Student: The target is a YCII-related domain-containing protein.

Target sequence: MKFIKISEHRPEFFSYLKEHPESLAGPLTEHIEWMQDLKEKGTLVDAYFLPGDGRCITIWDFKDESEVDNNILQDPMELEFTAQFFPAVPLFEHMNNAMNRKE

Starting binder: MEELREFLEDILNFAKKHPDATEFLVMFLAMMMHRAQKKKAEGDEDAEEVIKLLAPAFRELVDLWEKWHNEAKREREERERSGGGSGRFH

Predicted structure:
């Protein structure tokens, strides 16, 4: 199943980071390694930064909907971001499923 | 050390001209600072000076990033209010 994740930094993140500059590198390193591992496994499909918007969009291929909660809980930077997930179906898979139902 | 100061000055000047790159530059400096802290724990005597140079540049980059992020968010919210009755996608 495909999911679209939209992420944005929480406003309190910037104040905390300025007061605790050492607090970013650990979680950031773990986040990058975690993302790279999932990309190698094919679970993370793509990642995009939205210029002018300030959000990130990542595309995820999960076995089922239970992996959404695992993704949130396993993200080393979970406390620094808001995250919204939207289920998505590739357009041609959607069209094929509709044609099969008509049969 | 002079090479590091020149590099950090170049980074800050680049960030001022390209505000959308500030997040990446903050992440880059965070990793440099982490490396320096690790070297300090290993007994590298120069590492503390590196950290002292990185910290002010890091804070300035975070200020630039916050400014850009807040501007981007306000513009997004303004577009949503202006287009609130119907969506068009590019």
């Amino acid at each position: 199943m495909k999911f679209i994740k939209i992420s944005e930094h929480r406003p309190e993140f910037f104040s905390y980071l300025k007061e605790h500059p050492e607090s970013l590198a650990g979680p950031l390193t773990e986040h990058i390694e975690w993302m790279q591992d999932l990309k190698e496994k094919g679970t993370l499909v793509d990642a995009y930064f939205l210029p002018g918007d300030g959000r990130c969009i990542t595309i995820w291929d999960f076995k089922d909907e239970s992996e959404v909660d695992n993704n949130i809980l396993q993200d080393p930077m979970e406390l620094e971001f808001t995250a919204q997930f939207f289920p998505a179906v590739p357009l041609f898979e959607h069209m094929n499923n509709a044609m099969n139902r008509k049969e | 050390m002079e090479e590091l100061r020149e590099f950090l000055e170049d980074i800050l000047n680049f960030a001022k001209k390209h505000p959308d790159a500030t997040e990446f530059l903050v992440m880059f400096l965070a990793m440099m600072m982490h490396r320096a802290q690790k070297k300090k724990a290993e007994g590298d005597e120069d590492a503390e000076e590196v950290i002292k140079l990185l910290a002010p540049a890091f804070r300035e980059l975070v200020d630039l990033w916050e400014k850009w992020h807040n501007e981007a968010k306000r513009e997004r919210e303004e577009r949503e209010r202006s287009g609130g009755g119907s969506g068009r996608f590019h």

Tutor: All the structures and binding effects we discuss are predictions, and none is measured.

Student: What does Gln37Asn + Glu66Val + Ala72Tyr do to the binder in the first round?

Tutor: Gln37 grazes target Glu22, Ala72 rests on target Asp53, and Glu66 lies against target Phe14 while forming a salt bridge with Lys18. The variant is predicted to bind far more weakly, so the start remains the working design. No reliable pose emerges to show why.

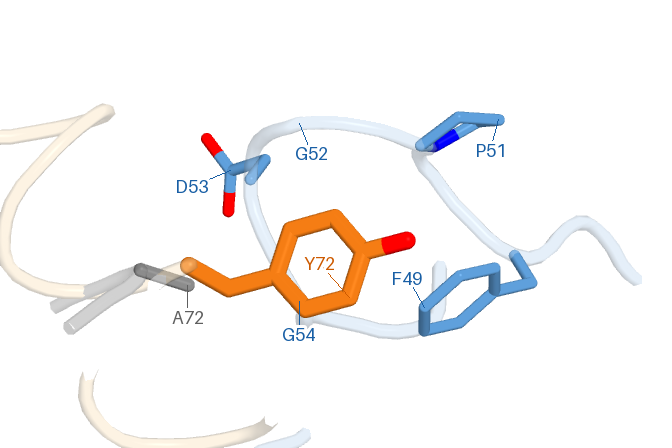
Ala72Tyr near target Phe49, Gly52 and Asp53, with the old side chain gray, the new one orange and target residues blue. Only one of the repeated predictions is pictured each time, with dashes for its possible hydrogen bonds; the description keeps to bonds found in a majority of the models.

Student: What about Phe58Leu + Arg59Asn?

Tutor: In the binder's third helix, Phe58 sits against target Leu17 and Pro21, and Arg59 against target Lys18. This pair is predicted to bind more weakly and is dropped. Its placement is uncertain, but leucine may fill that nonpolar patch less well than a ring.

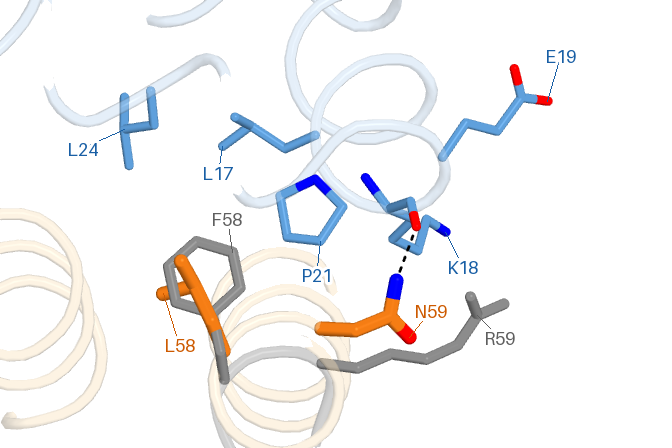
Phe58Leu + Arg59Asn beside target Leu17, Lys18 and Pro21.

Student: And Glu23Gln + Met27Leu, in the second helix?

Tutor: Glu23 skims target His9 and Phe49, and Met27 leans on target Leu28. Weaker binding is predicted, so neither stays. Leu27 reaches target Ile32 as well as Leu28, while Gln23 only brushes target Phe49. These contacts don't explain the loss.

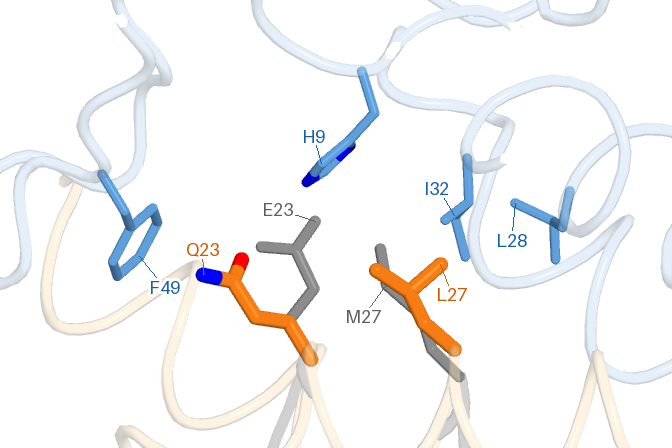
Glu23Gln + Met27Leu with target His9, Leu28, Ile32 and Phe49.

Student: How does Phe14Tyr + Asp20Glu + Glu23Ser fare?

Tutor: The binder's own Phe14 and Asp20 have no lasting target contact, and Glu23 has only its light ones. This version is also predicted to bind more weakly and is set aside. Tyr14 and Glu20 stay off the interface, Ser23 grazes target Phe49, and binder His69 gains a hydrogen bond to target His9. The cause is unclear.

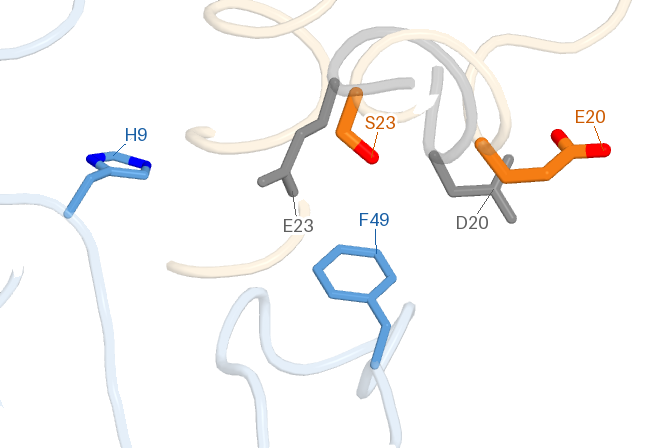
Asp20Glu + Glu23Ser with target His9 and Phe49.

Student: What happens with Arg59Tyr + His69Leu?

Tutor: Arg59 meets target Lys18, and His69 meets target Phe14. The prediction is much weaker binding, leaving the working design unchanged. Without a trustworthy pose, neither substitution can be singled out.

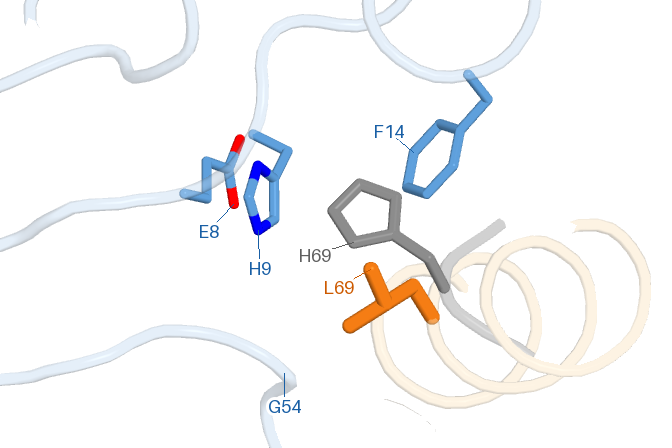
His69Leu near target Glu8, His9 and Phe14.

Student: What comes of Met27Tyr + Arg59Ile?

Tutor: Met27 touches target Leu28, and Arg59 target Lys18. The result is predicted to bind more tightly and becomes the working design. Tyr27 spans target Leu28, His31 and Ile32, while Ile59 covers target Lys18 and Pro21. Binder Phe58 now reaches target Leu28 too. The tyrosine ring probably covers more of the target helix, and isoleucine removes a positive charge beside a lysine. Either or both could be responsible.

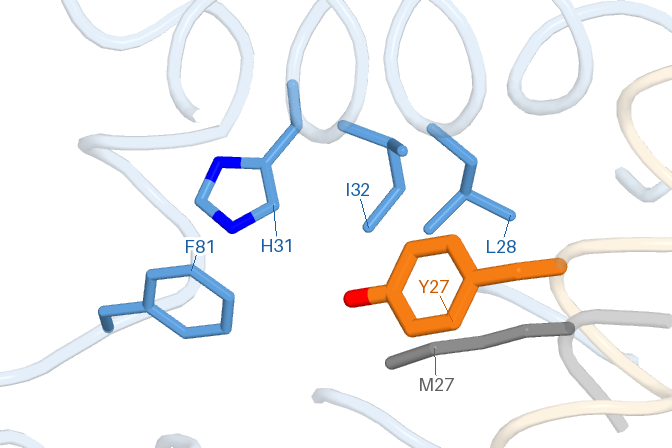
Met27Tyr beside target Leu28, His31 and Ile32.

Student: From there, what does Trp65Phe + Glu75Arg + Arg76Ala do?

Tutor: Trp65 lies on target His9, Phe13 and Phe14, and Glu75 on target Gly52. Arg76 forms salt bridges with target Glu8 and Asp53 and hydrogen bonds to the target's loop backbone at Gly52 and Asp53. The trio is predicted to bind more weakly and is discarded. Phe65 loses target Phe13, Arg75 has no stable partner, and Ala76 merely touches target Asp53. Losing the arginine's polar network is a plausible cause.

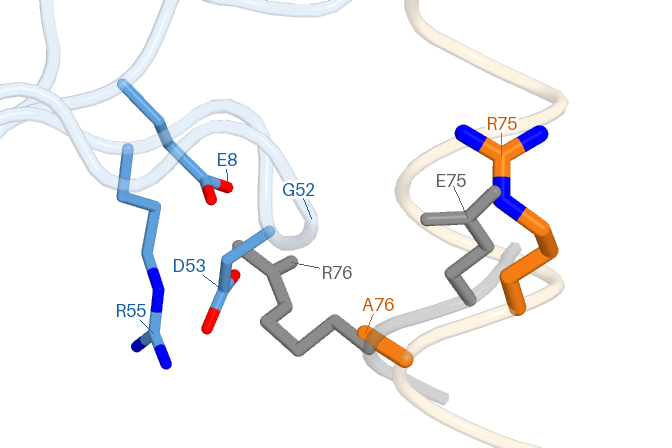
Glu75Arg + Arg76Ala with target Glu8, Gly52, Asp53 and Arg55.

Student: How about Phe58Trp + Val62Leu?

Tutor: Phe58 nestles among target Leu17, Pro21 and Leu28, and Val62 among target Phe14, Leu17 and Lys18. Predicted binding weakens, so both original residues stay. Trp58 keeps the same partners, but Leu62 loses target Phe14 and binder Ile59 loses target Pro21. The larger side chains may disturb an already close fit.

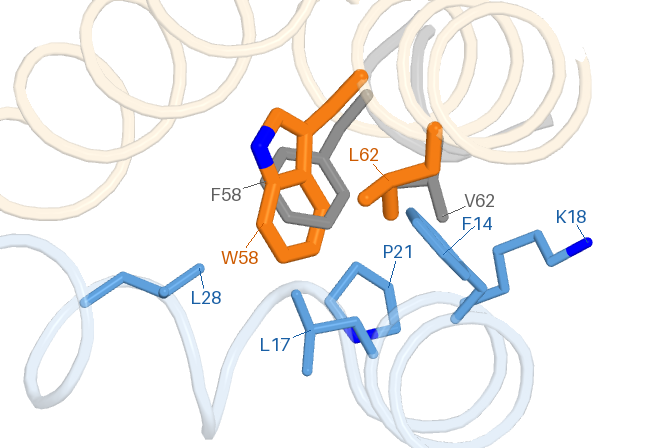
Phe58Trp + Val62Leu among target Phe14, Leu17, Lys18, Pro21 and Leu28.

Student: And the round with Tyr27Gln + Ile59Asp?

Tutor: Tyr27 covers target Leu28, His31 and Ile32, and Ile59 target Lys18 and Pro21. With these replaced, the binder is predicted to bind far more weakly, and the pair is rejected. Gln27 meets only target Leu24 and Leu28, and Asp59 hardly reaches target Lys18 despite its opposite charge. This suggests that nonpolar coverage matters more here than a possible charge pair.

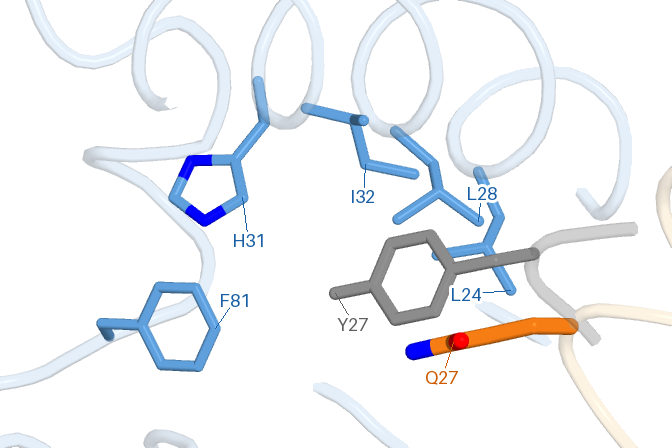
Tyr27Gln near target Leu24, Leu28, His31 and Ile32.

Student: What is the effect of His34Phe + Phe58Tyr?

Tutor: His34 lies along target Ala25, Gly26 and Thr29, and Phe58 on target Leu17, Pro21 and Leu28. A large drop in binding is predicted, so neither is kept. Phe34 contacts target Glu22 and Ala25. Tyr58 hydrogen bonds to the backbone of target Leu17 but leaves Leu28, and binder Tyr27 loses target His31 and Ile32. The binder seems to shift, sacrificing packing that the hydrogen bond doesn't repay.

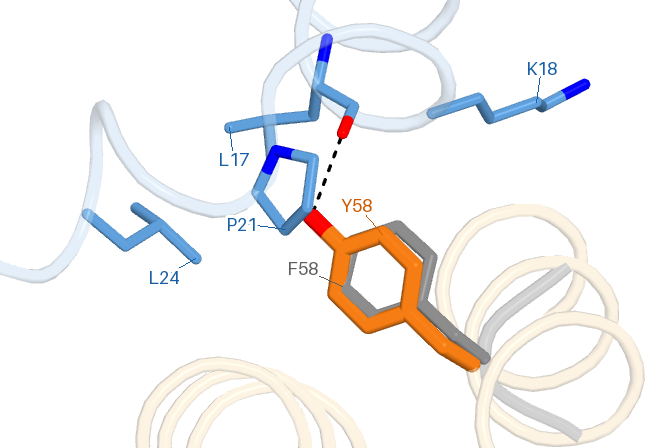
Phe58Tyr near target Leu17, Lys18 and Pro21, with the old binder laid onto the new pose.

Student: Where does Phe58Trp + Lys73Asn + Arg76Ile lead?

Tutor: Phe58 occupies that same patch, Lys73 skims target Glu8 and Asp53, and Arg76 forms salt bridges with both. This variant is predicted to bind more weakly and goes no further. Trp58 trades packing on target Leu17 for a hydrogen bond to its backbone, Asn73 stays marginal, and Ile76 touches only target Gly52. The missing salt bridges may contribute, as may tryptophan's bulk.

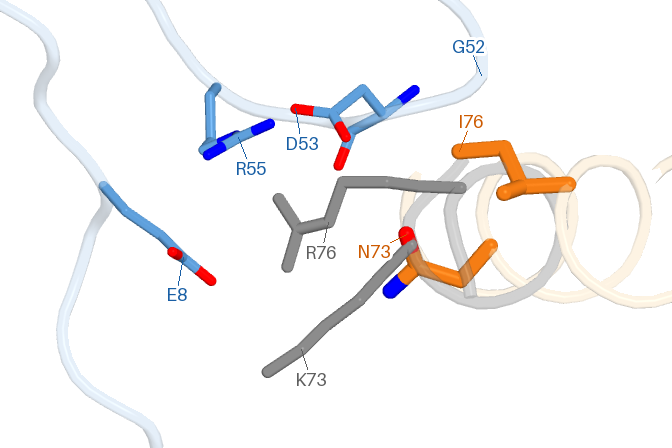
Lys73Asn + Arg76Ile beside target Glu8, Gly52, Asp53 and Arg55.

Student: What about Met31Tyr + Ala55Val + Phe89Asn?

Tutor: Met31 rests on target Thr29, Ala55 just reaches target Pro21 and Glu22, and Phe89, in a binder loop, has no regular partner. Tighter binding is predicted, and all three substitutions enter the working design. Val55 settles against target Pro21 and Glu22, Tyr31 only brushes target Thr29, and Asn89 stays free. Valine may fill a small gap, though its effect isn't isolated.

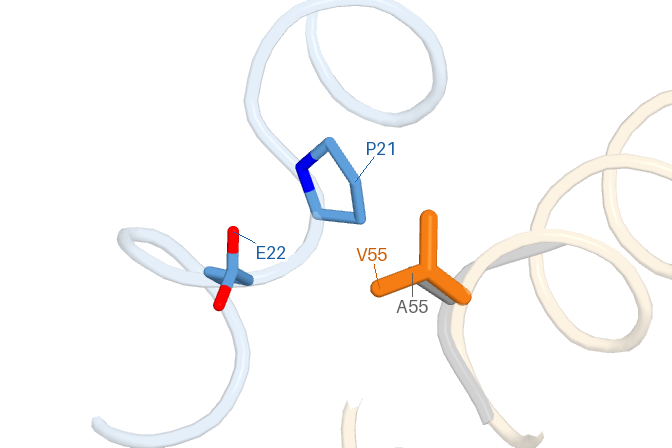
Ala55Val beside target Pro21 and Glu22.

Student: How does Trp68Glu + Ala72Gln turn out?

Tutor: Trp68 now only grazes target Phe49, and Ala72 sits on target Gly52. The new binder is predicted to bind more tightly, so both are carried forward. Glu68 makes no persistent contact, but Gln72 lies against target Phe49 and Gly54 and hydrogen bonds to the backbone of target Gly52 and Asp53. Its flexible amide probably suits the loop's exposed backbone, although replacing the tryptophan could also help.

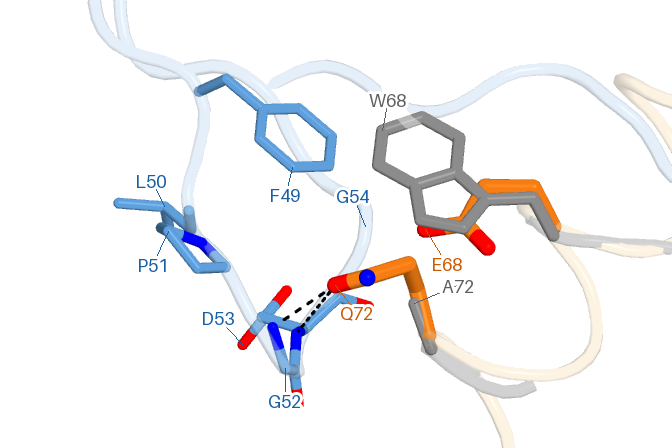
Trp68Glu + Ala72Gln along target Phe49 through Gly54.

Student: And Glu66Lys + Arg76Ile?

Tutor: Glu66 touches target Phe14 and pairs with Lys18, while Arg76 pairs with target Glu8 and Asp53. Binding is predicted to weaken, and the working design stands. Lys66 retains target Phe14 and Ile76 touches target Gly52 and Asp53, but neither forms a salt bridge. Binder Gln72 also loses its hydrogen bond to target Asp53. A looser hold on the loop is a likely reason, perhaps with repulsion between the lysines.

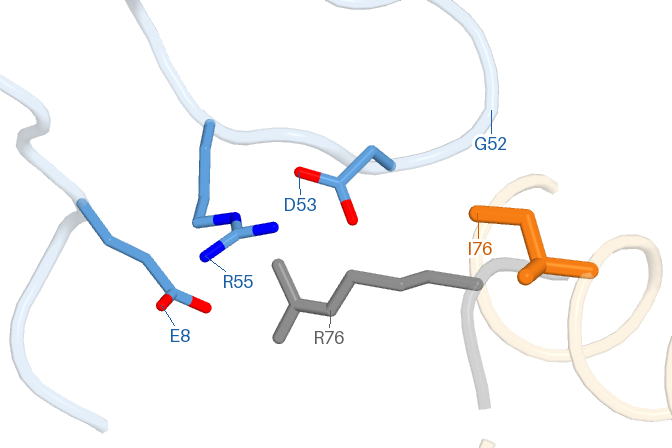
Arg76Ile with target Glu8, Gly52, Asp53 and Arg55.

Student: What does Met33Asp + Ile51Tyr do?

Tutor: Met33 and Ile51 both lean on target Glu22, and Met33 also on target Ala25. The pair is predicted to bind much more weakly and is dropped. Asp33 moves to target Leu24, Tyr51 scarcely meets target Pro21 and Glu22, and binder Gln37 loses its hydrogen bond to the backbone of target Glu22. Aspartate may be repelled by that glutamate, and tyrosine may be too bulky.

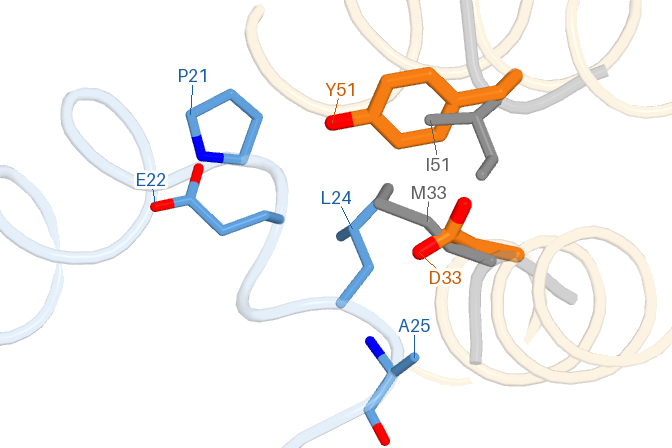
Met33Asp + Ile51Tyr near target Pro21, Glu22, Leu24 and Ala25.

Student: How does Trp65Phe + Glu66Asp compare?

Tutor: Trp65 covers target His9, Phe13, Phe14 and Leu17, and Glu66 meets target Phe14 and Lys18. The variant is predicted to bind about as tightly, and the working design is retained. Phe65 loses only target Leu17, while Asp66 keeps target Phe14 without the salt bridge to Lys18. Apparently neither the larger ring nor that bridge is essential.

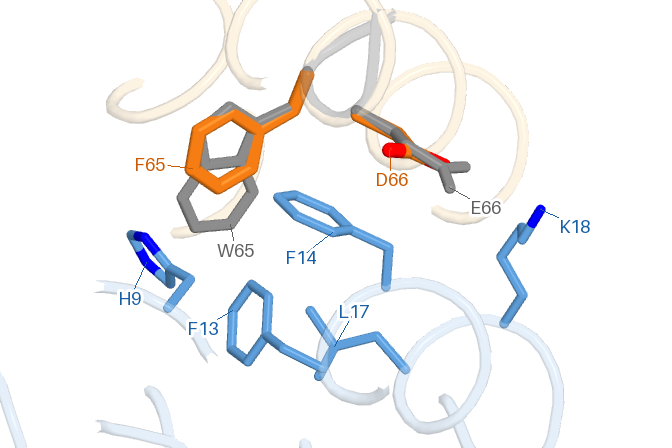
Trp65Phe + Glu66Asp among target His9, Phe13, Phe14, Leu17 and Lys18.

Student: Which design is best overall?

Tutor: The one carrying Met27Tyr + Met31Tyr + Ala55Val + Arg59Ile + Trp68Glu + Ala72Gln + Phe89Asn. It is predicted to bind far more tightly than the start, with a confidently modelled interface.

Final sequence: MEELREFLEDILNFAKKHPDATEFLVYFLAYMMHRAQKKKAEGDEDAEEVIKLLVPAFIELVDLWEKEHNEQKREREERERSGGGSGRNH

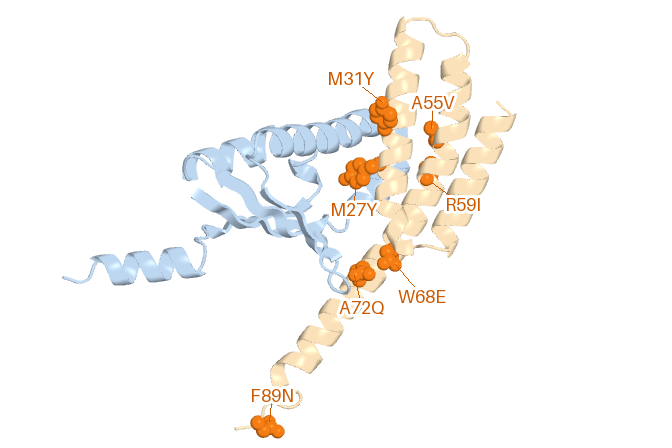
The final complex, with the target pale blue, the binder pale orange and side chains that differ from the start as orange spheres.

Student: So what does this target want from a binder?

Tutor: The predictions favor close, largely nonpolar packing on its helices. Binder Tyr27 spreads a ring over target Leu28, His31 and Ile32, and Phe58 fits among target Leu17, Pro21 and Leu28. The binder's compact, branched Val55, Ile59 and Val62 line the target from Phe14 to Glu22, with binder Met33, His34 and Ile51 nearby. Binder position 65 takes an aromatic ring against target His9, Phe13 and Phe14.

At the target loop around Gly52 and Asp53, they favor long polar side chains: binder Gln72 for backbone hydrogen bonds, and Arg76 for salt bridges with target Glu8 and Asp53.

They disfavor replacing binder Phe58 or Arg76, putting aspartate at 33 or 59, and putting tyrosine at 51, 59 or 72. Because every round combines substitutions, each of these preferences remains an inference.